# Side-chain replacements in a minibinder against the ASA_0825 RCK domain

The target was the RCK C-terminal domain of the putative transport protein ASA_0825 from Aeromonas salmonicida.

Target sequence: DLFEQHAGKTKESLQTINIAVRNPNMHGLMLCEIPSLDESDVICSRLKRGEELMVPRSDSRIELGDLLHLVGERHALHKVLLVLGE

Starting binder: SGRLKRKYERELMRAIKAGATIKQIKKLVKRHMHDVFKAILEAGLSEELMKKVEKAALEFLRAVKENNGNFESEEIKKALENLLRLIAKVD

Folding the sequences together gives this model.
């Protein structure tokens, strides 16, 4: 149990991952409707659909096969991965 | 120019003054980051800048959470200053 929380905080590494939307139940949902994503400390900075690269909004709808570029702590990213079907 | 920086800072300060919850601050920051990421992508700016902004945004949200939304906290102020400095490089 390491600690120097007041003098020098230990920061958990932020990870970047590309997650494919493989769960058919997620097709057509807005990003804000994805349970683990809307309430987590995860940022979706890009969405790739086929050859098209875009920056999604909270009301952007996802489609099966979309590749989402996510940044966040490992535990938060893992929750999103479980929902999206990776 | 700094248009996005000024917009983000103004809206954040207004929300804080109005008593926004941590959840509301996170939602606001995510909306602001959309504009920033879009501007970086459309301007063809570097992937390095994109990664720095992503990291700074998450570090700011972590600081807000760890300090219970107390904006008087030096940790929150420093994290915000760093995020805004990077956003200013966008436009």

All structures and effects on binding described here were computed, not measured.

## Helices 2 and 3 against the target's strands and loops

The first variant, K23N, changed a lysine on binder helix 2 that had no stable contact with the target. It ranked about level with the start, which remained the incumbent. The asparagine found no partner either, and a new salt bridge from binder E66 to target K11 brought no evident benefit.

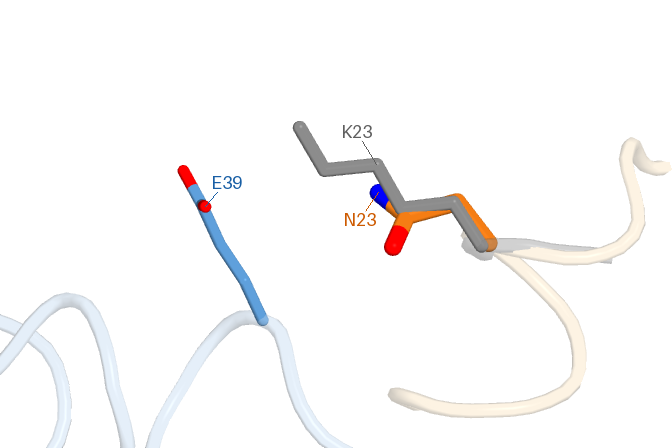
K23N near target E39, with the old side chain in gray, the new one in orange and the target in blue. In every panel, a dashed line is a polar contact in that particular model; a bond that most other predictions lack is treated as absent in the text.

F37S removed a helix 2 ring that lay across target I43, S45 and V55. The variant underperformed in silico and was dropped. The serine hydrogen-bonded to target R46 and the S45 backbone, but these polar contacts probably could not repay the lost hydrophobic burial.

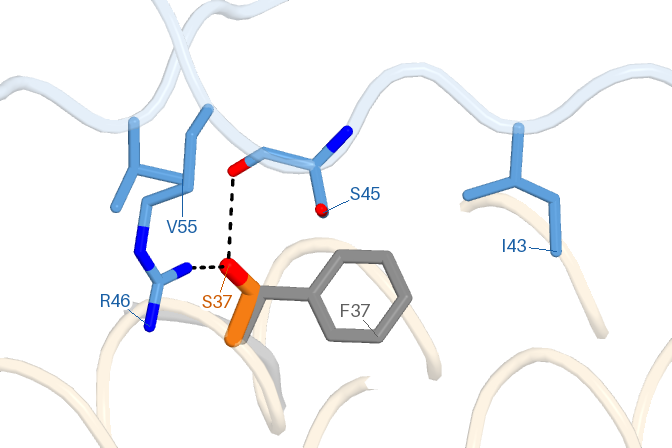
F37S with target I43, S45, R46 and V55.

On helix 3, K65R replaced a lysine that formed a salt bridge with target D41. It ranked better and became the incumbent. The arginine paired with both D41 and E73 of the target, its broad guanidinium group apparently suited to spanning the carboxylates. Nearby, binder L58 gained contact with target G72, and binder E66 with target K11.

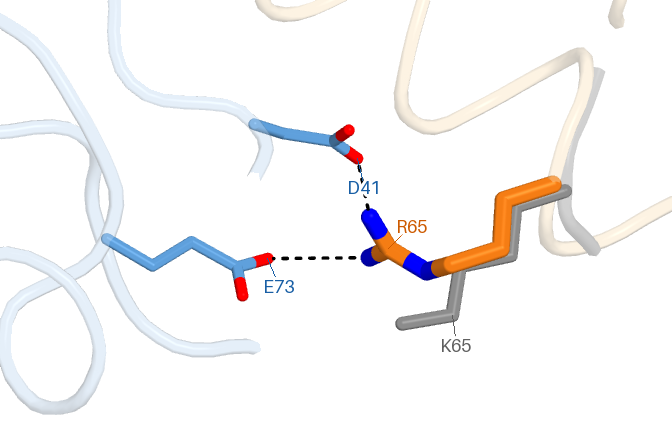
K65R with target D41 and E73.

## Helix 2 and the loop around target V55

L41W enlarged a binder leucine that rested against target L53 and V55. The computed effect was neutral, so leucine stayed. Tryptophan touched the same residues while binder F37 and K38 lost contact with V55, suggesting that the bulk merely redistributed the packing.

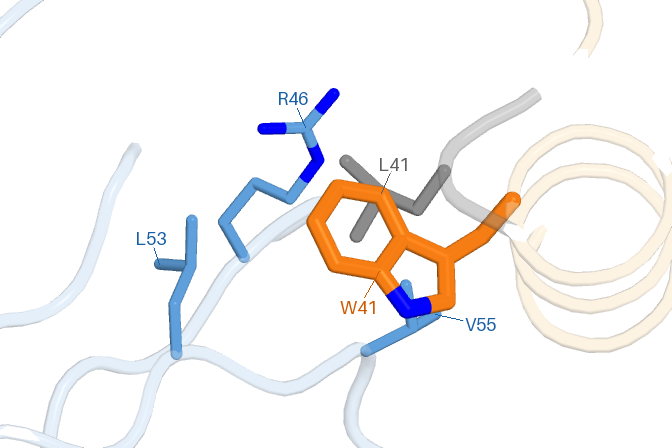
L41W with target R46, L53 and V55.

Binder H34 lay against target V55 and R57 and hydrogen-bonded to the P56 backbone. Its replacement in H34R left the ranking essentially unchanged and was not kept. Arginine preserved the packing without the hydrogen bond, which therefore seemed dispensable.

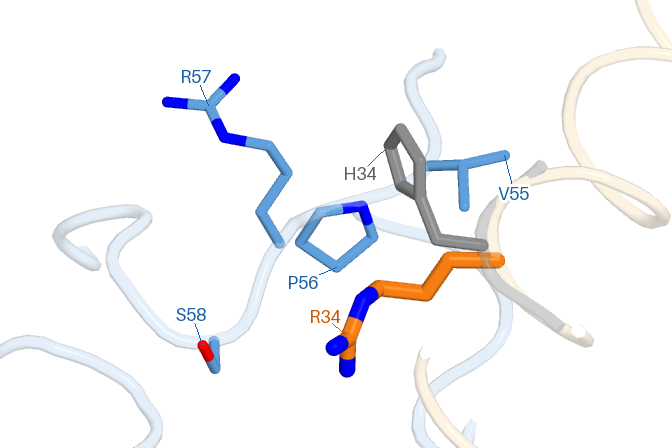
H34R beside target V55, P56, R57 and S58.

K38Y put an aromatic ring in place of a binder lysine that leaned on target V55. It ranked alongside the incumbent without displacing it. The tyrosine only grazed V55, so close contact from this position probably mattered little.

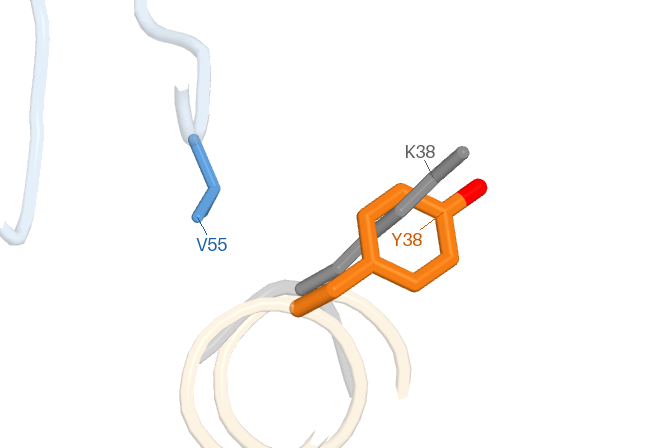
K38Y with target V55.

## The strand face and its margins

E54Y replaced a helix 3 glutamate that hydrogen-bonded to target S45, lay against S45 and V71, and formed a salt bridge with R46. This variant ranked far worse and was discarded. The complex could not be modelled reliably, leaving the tyrosine's contacts unknown, though losing the charge pair and hydrogen bond was a plausible cause.

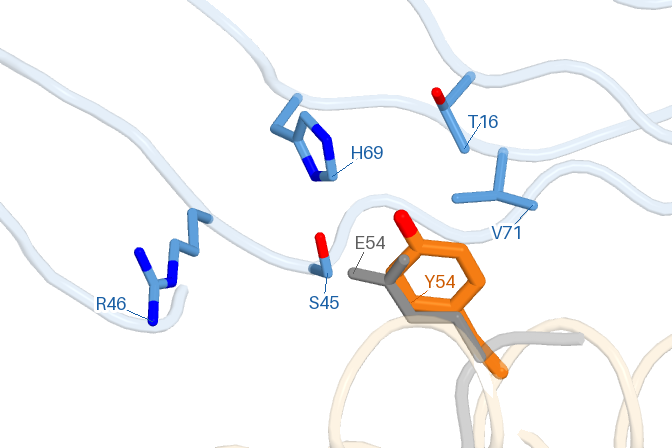
E54Y with target S45, R46, H69 and V71.

Back on helix 2, H34Y exchanged the histidine that met target V55, R57 and the P56 backbone. It was expected neither to help nor to hurt, and histidine was retained. The tyrosine settled along target P56, R57 and S58, apparently trading one set of loop contacts for a comparable one.

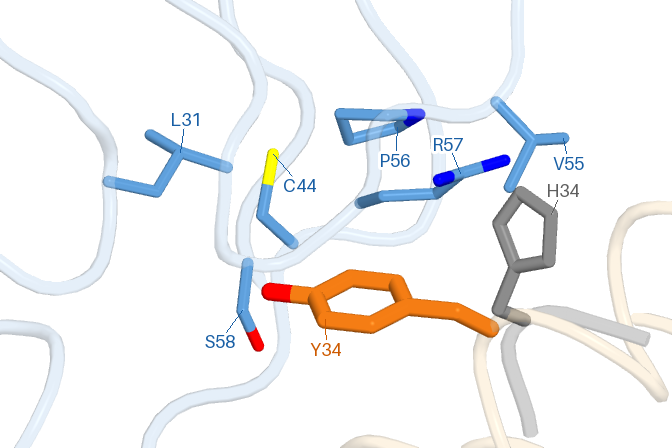
H34Y beside target V55, P56, R57 and S58.

E59R reversed the charge of a helix 3 residue that just brushed target L14. The ranking hardly moved, and the incumbent stood. Arginine formed a salt bridge with target E4, but such a peripheral pair may be too well solvated to contribute much.

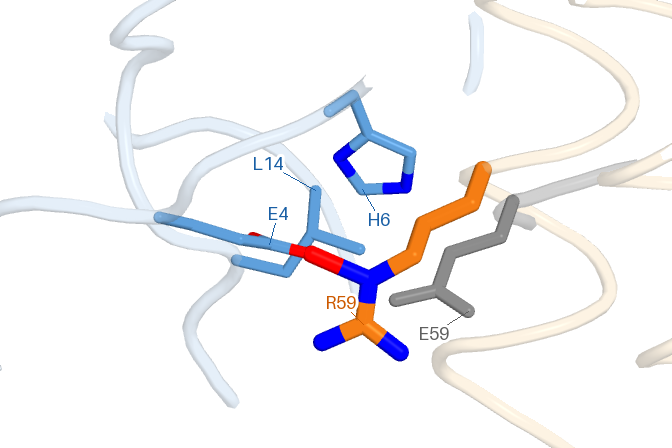
E59R with target E4, H6 and L14.

## The acidic patch around target D41

K26R altered a helix 2 lysine that paired with target D41 and hydrogen-bonded to the E39 backbone. It outperformed the incumbent in silico and was carried forward with K65R. The arginine kept the salt bridge and lay along target E39 and S40, so it may have helped by covering more surface with the same charge.

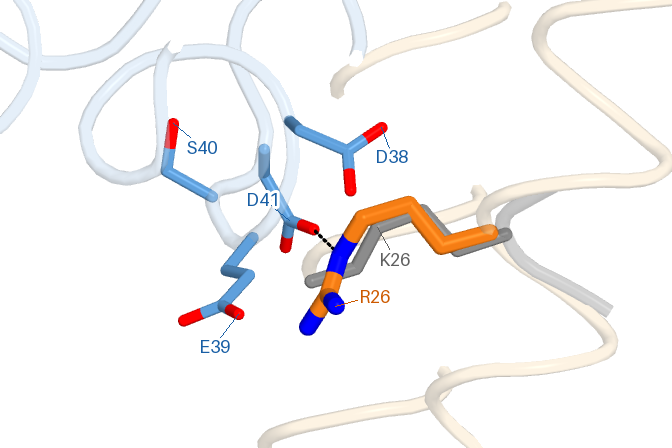
K26R with target D38, E39, S40 and D41.

On helix 3, L61T shortened a leucine that sat against target D41. The replacement was computed to be unfavorable and was rejected. Threonine scarcely reached D41, and both the looser packing and its lower helix propensity could have contributed.

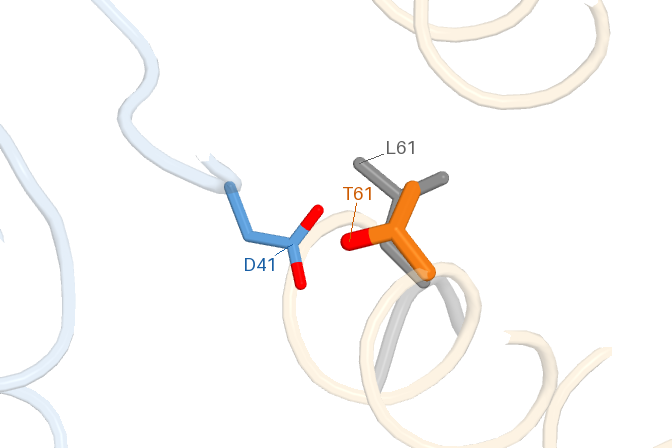
L61T with target D41.

R65L placed a hydrophobic side chain where the binder's arginine bridged target D41 and E73. It was expected to hurt binding, so arginine stayed. Leucine made only glancing contact with D41 and could form no salt bridge. Taken with K65R, this suggested that the site favored a positive group able to reach both acids.

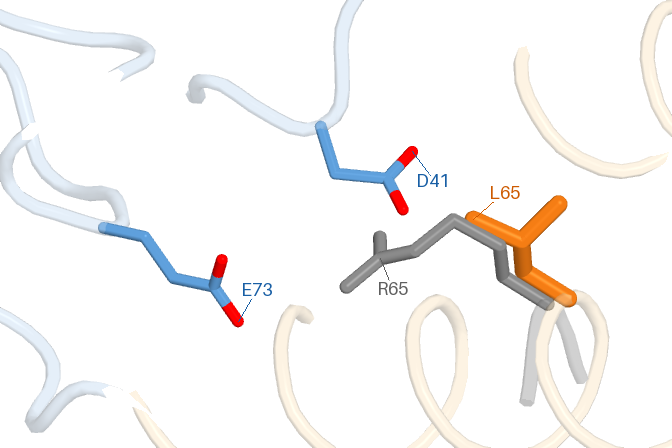
R65L with target D41 and E73.

## Around target V71 and V55

E54Y was tried on the incumbent that now carried R26, removing the glutamate's contacts with target S45, R46 and V71. It underperformed by a wide margin in silico and was set aside. Here the tyrosine lay against target T16, H69 and V71, abandoning S45 and R46. Aromatic packing seemed a poor substitute for an acid matched to a hydroxyl and a positive charge.

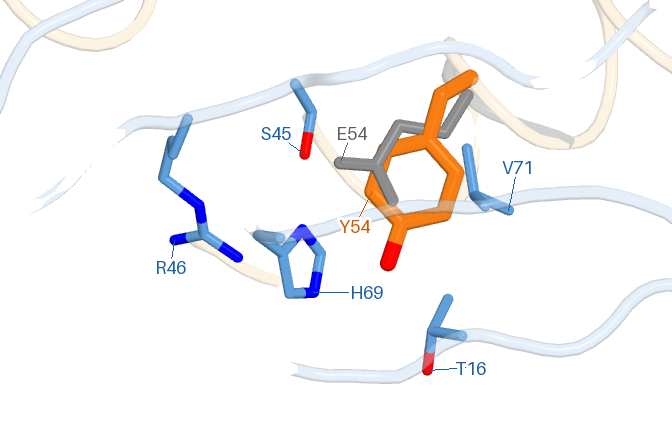
E54Y with target T16, S45, R46, H69 and V71.

K38Q took the charge off the helix 2 lysine resting on target V55. The variant ranked about the same and was not adopted. Like tyrosine, glutamine only skimmed V55, again implying a minor role for this position.

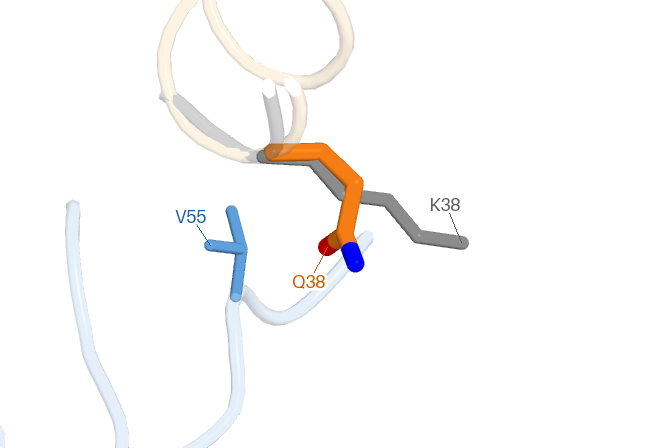
K38Q with target V55.

L58V trimmed a helix 3 leucine that contacted target L14, D41, I43 and V71. It was computed to be favorable, and the variant became the incumbent. Valine kept the hydrophobic partners, left D41 and restored a contact with target G72 that had lapsed with K26R. Binder K30 and A57 also came against target I43, so the smaller side chain may have let the helices seat more closely.

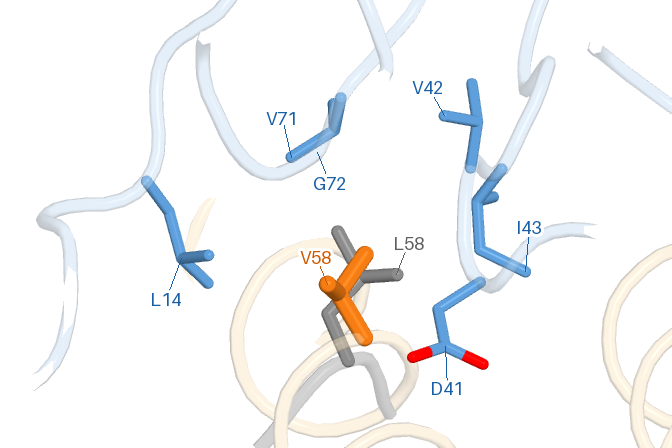
L58V with target L14, D41, I43, V71 and G72.

H34Q replaced the binder histidine, which now touched target V55 and R57 and hydrogen-bonded to the V55 backbone. There was no appreciable change in rank, and the incumbent was kept. Glutamine lay against target P56 and R57. As with arginine and tyrosine, contact with R57 survived, which was perhaps all this position required.

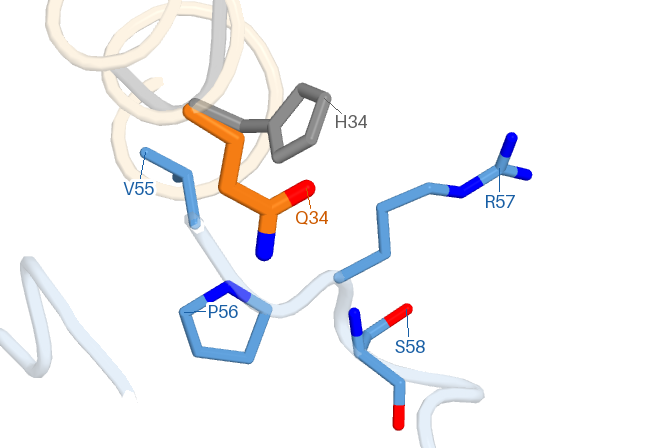
H34Q beside target V55, P56, R57 and S58.

## The whole interface

The best design combined K26R, L58V and K65R. It ranked far better than the start, and its interface was predicted with confidence.

Final binder: SGRLKRKYERELMRAIKAGATIKQIRKLVKRHMHDVFKAILEAGLSEELMKKVEKAAVEFLRAVRENNGNFESEEIKKALENLLRLIAKVD

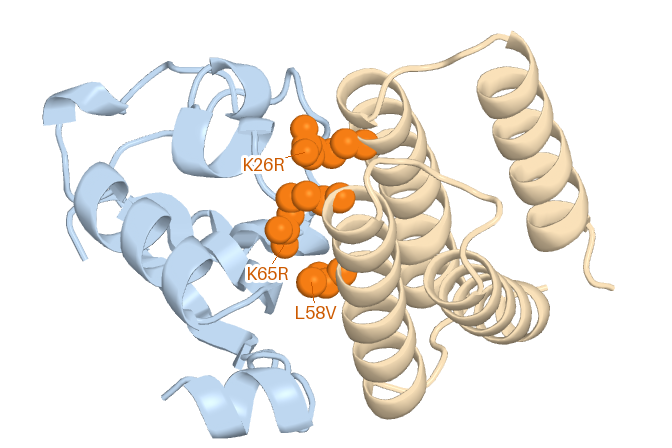
The final complex, with the target in pale blue, the binder in pale orange and the side chains changed by K26R, L58V and K65R as orange spheres.

The predictions favored a hydrophobic center flanked by complementary charges. In the center, binder F37 covered target I43, S45 and V55, while a compact valine at position 58 fitted among target L14, I43, V71 and G72. On one flank, binder E54 engaged target S45 and R46. On the other, arginine was preferred to lysine at position 65, bridging target D41 and E73, and at position 26, which in the final model met target E39 and the S40 backbone rather than D41. Binder L61 added packing against D41. Binder K30 hydrogen-bonded to the target backbone at L37, S40 and V42, but its importance was not tested.

The replacements tried at binder positions 23, 34, 38, 41 and 59 made little predicted difference, even when they added contacts. The predictions argued against small polar residues at 37 and 61, a hydrophobic residue in place of the charge at 65 and, most strongly, an aromatic ring in place of the acid at 54.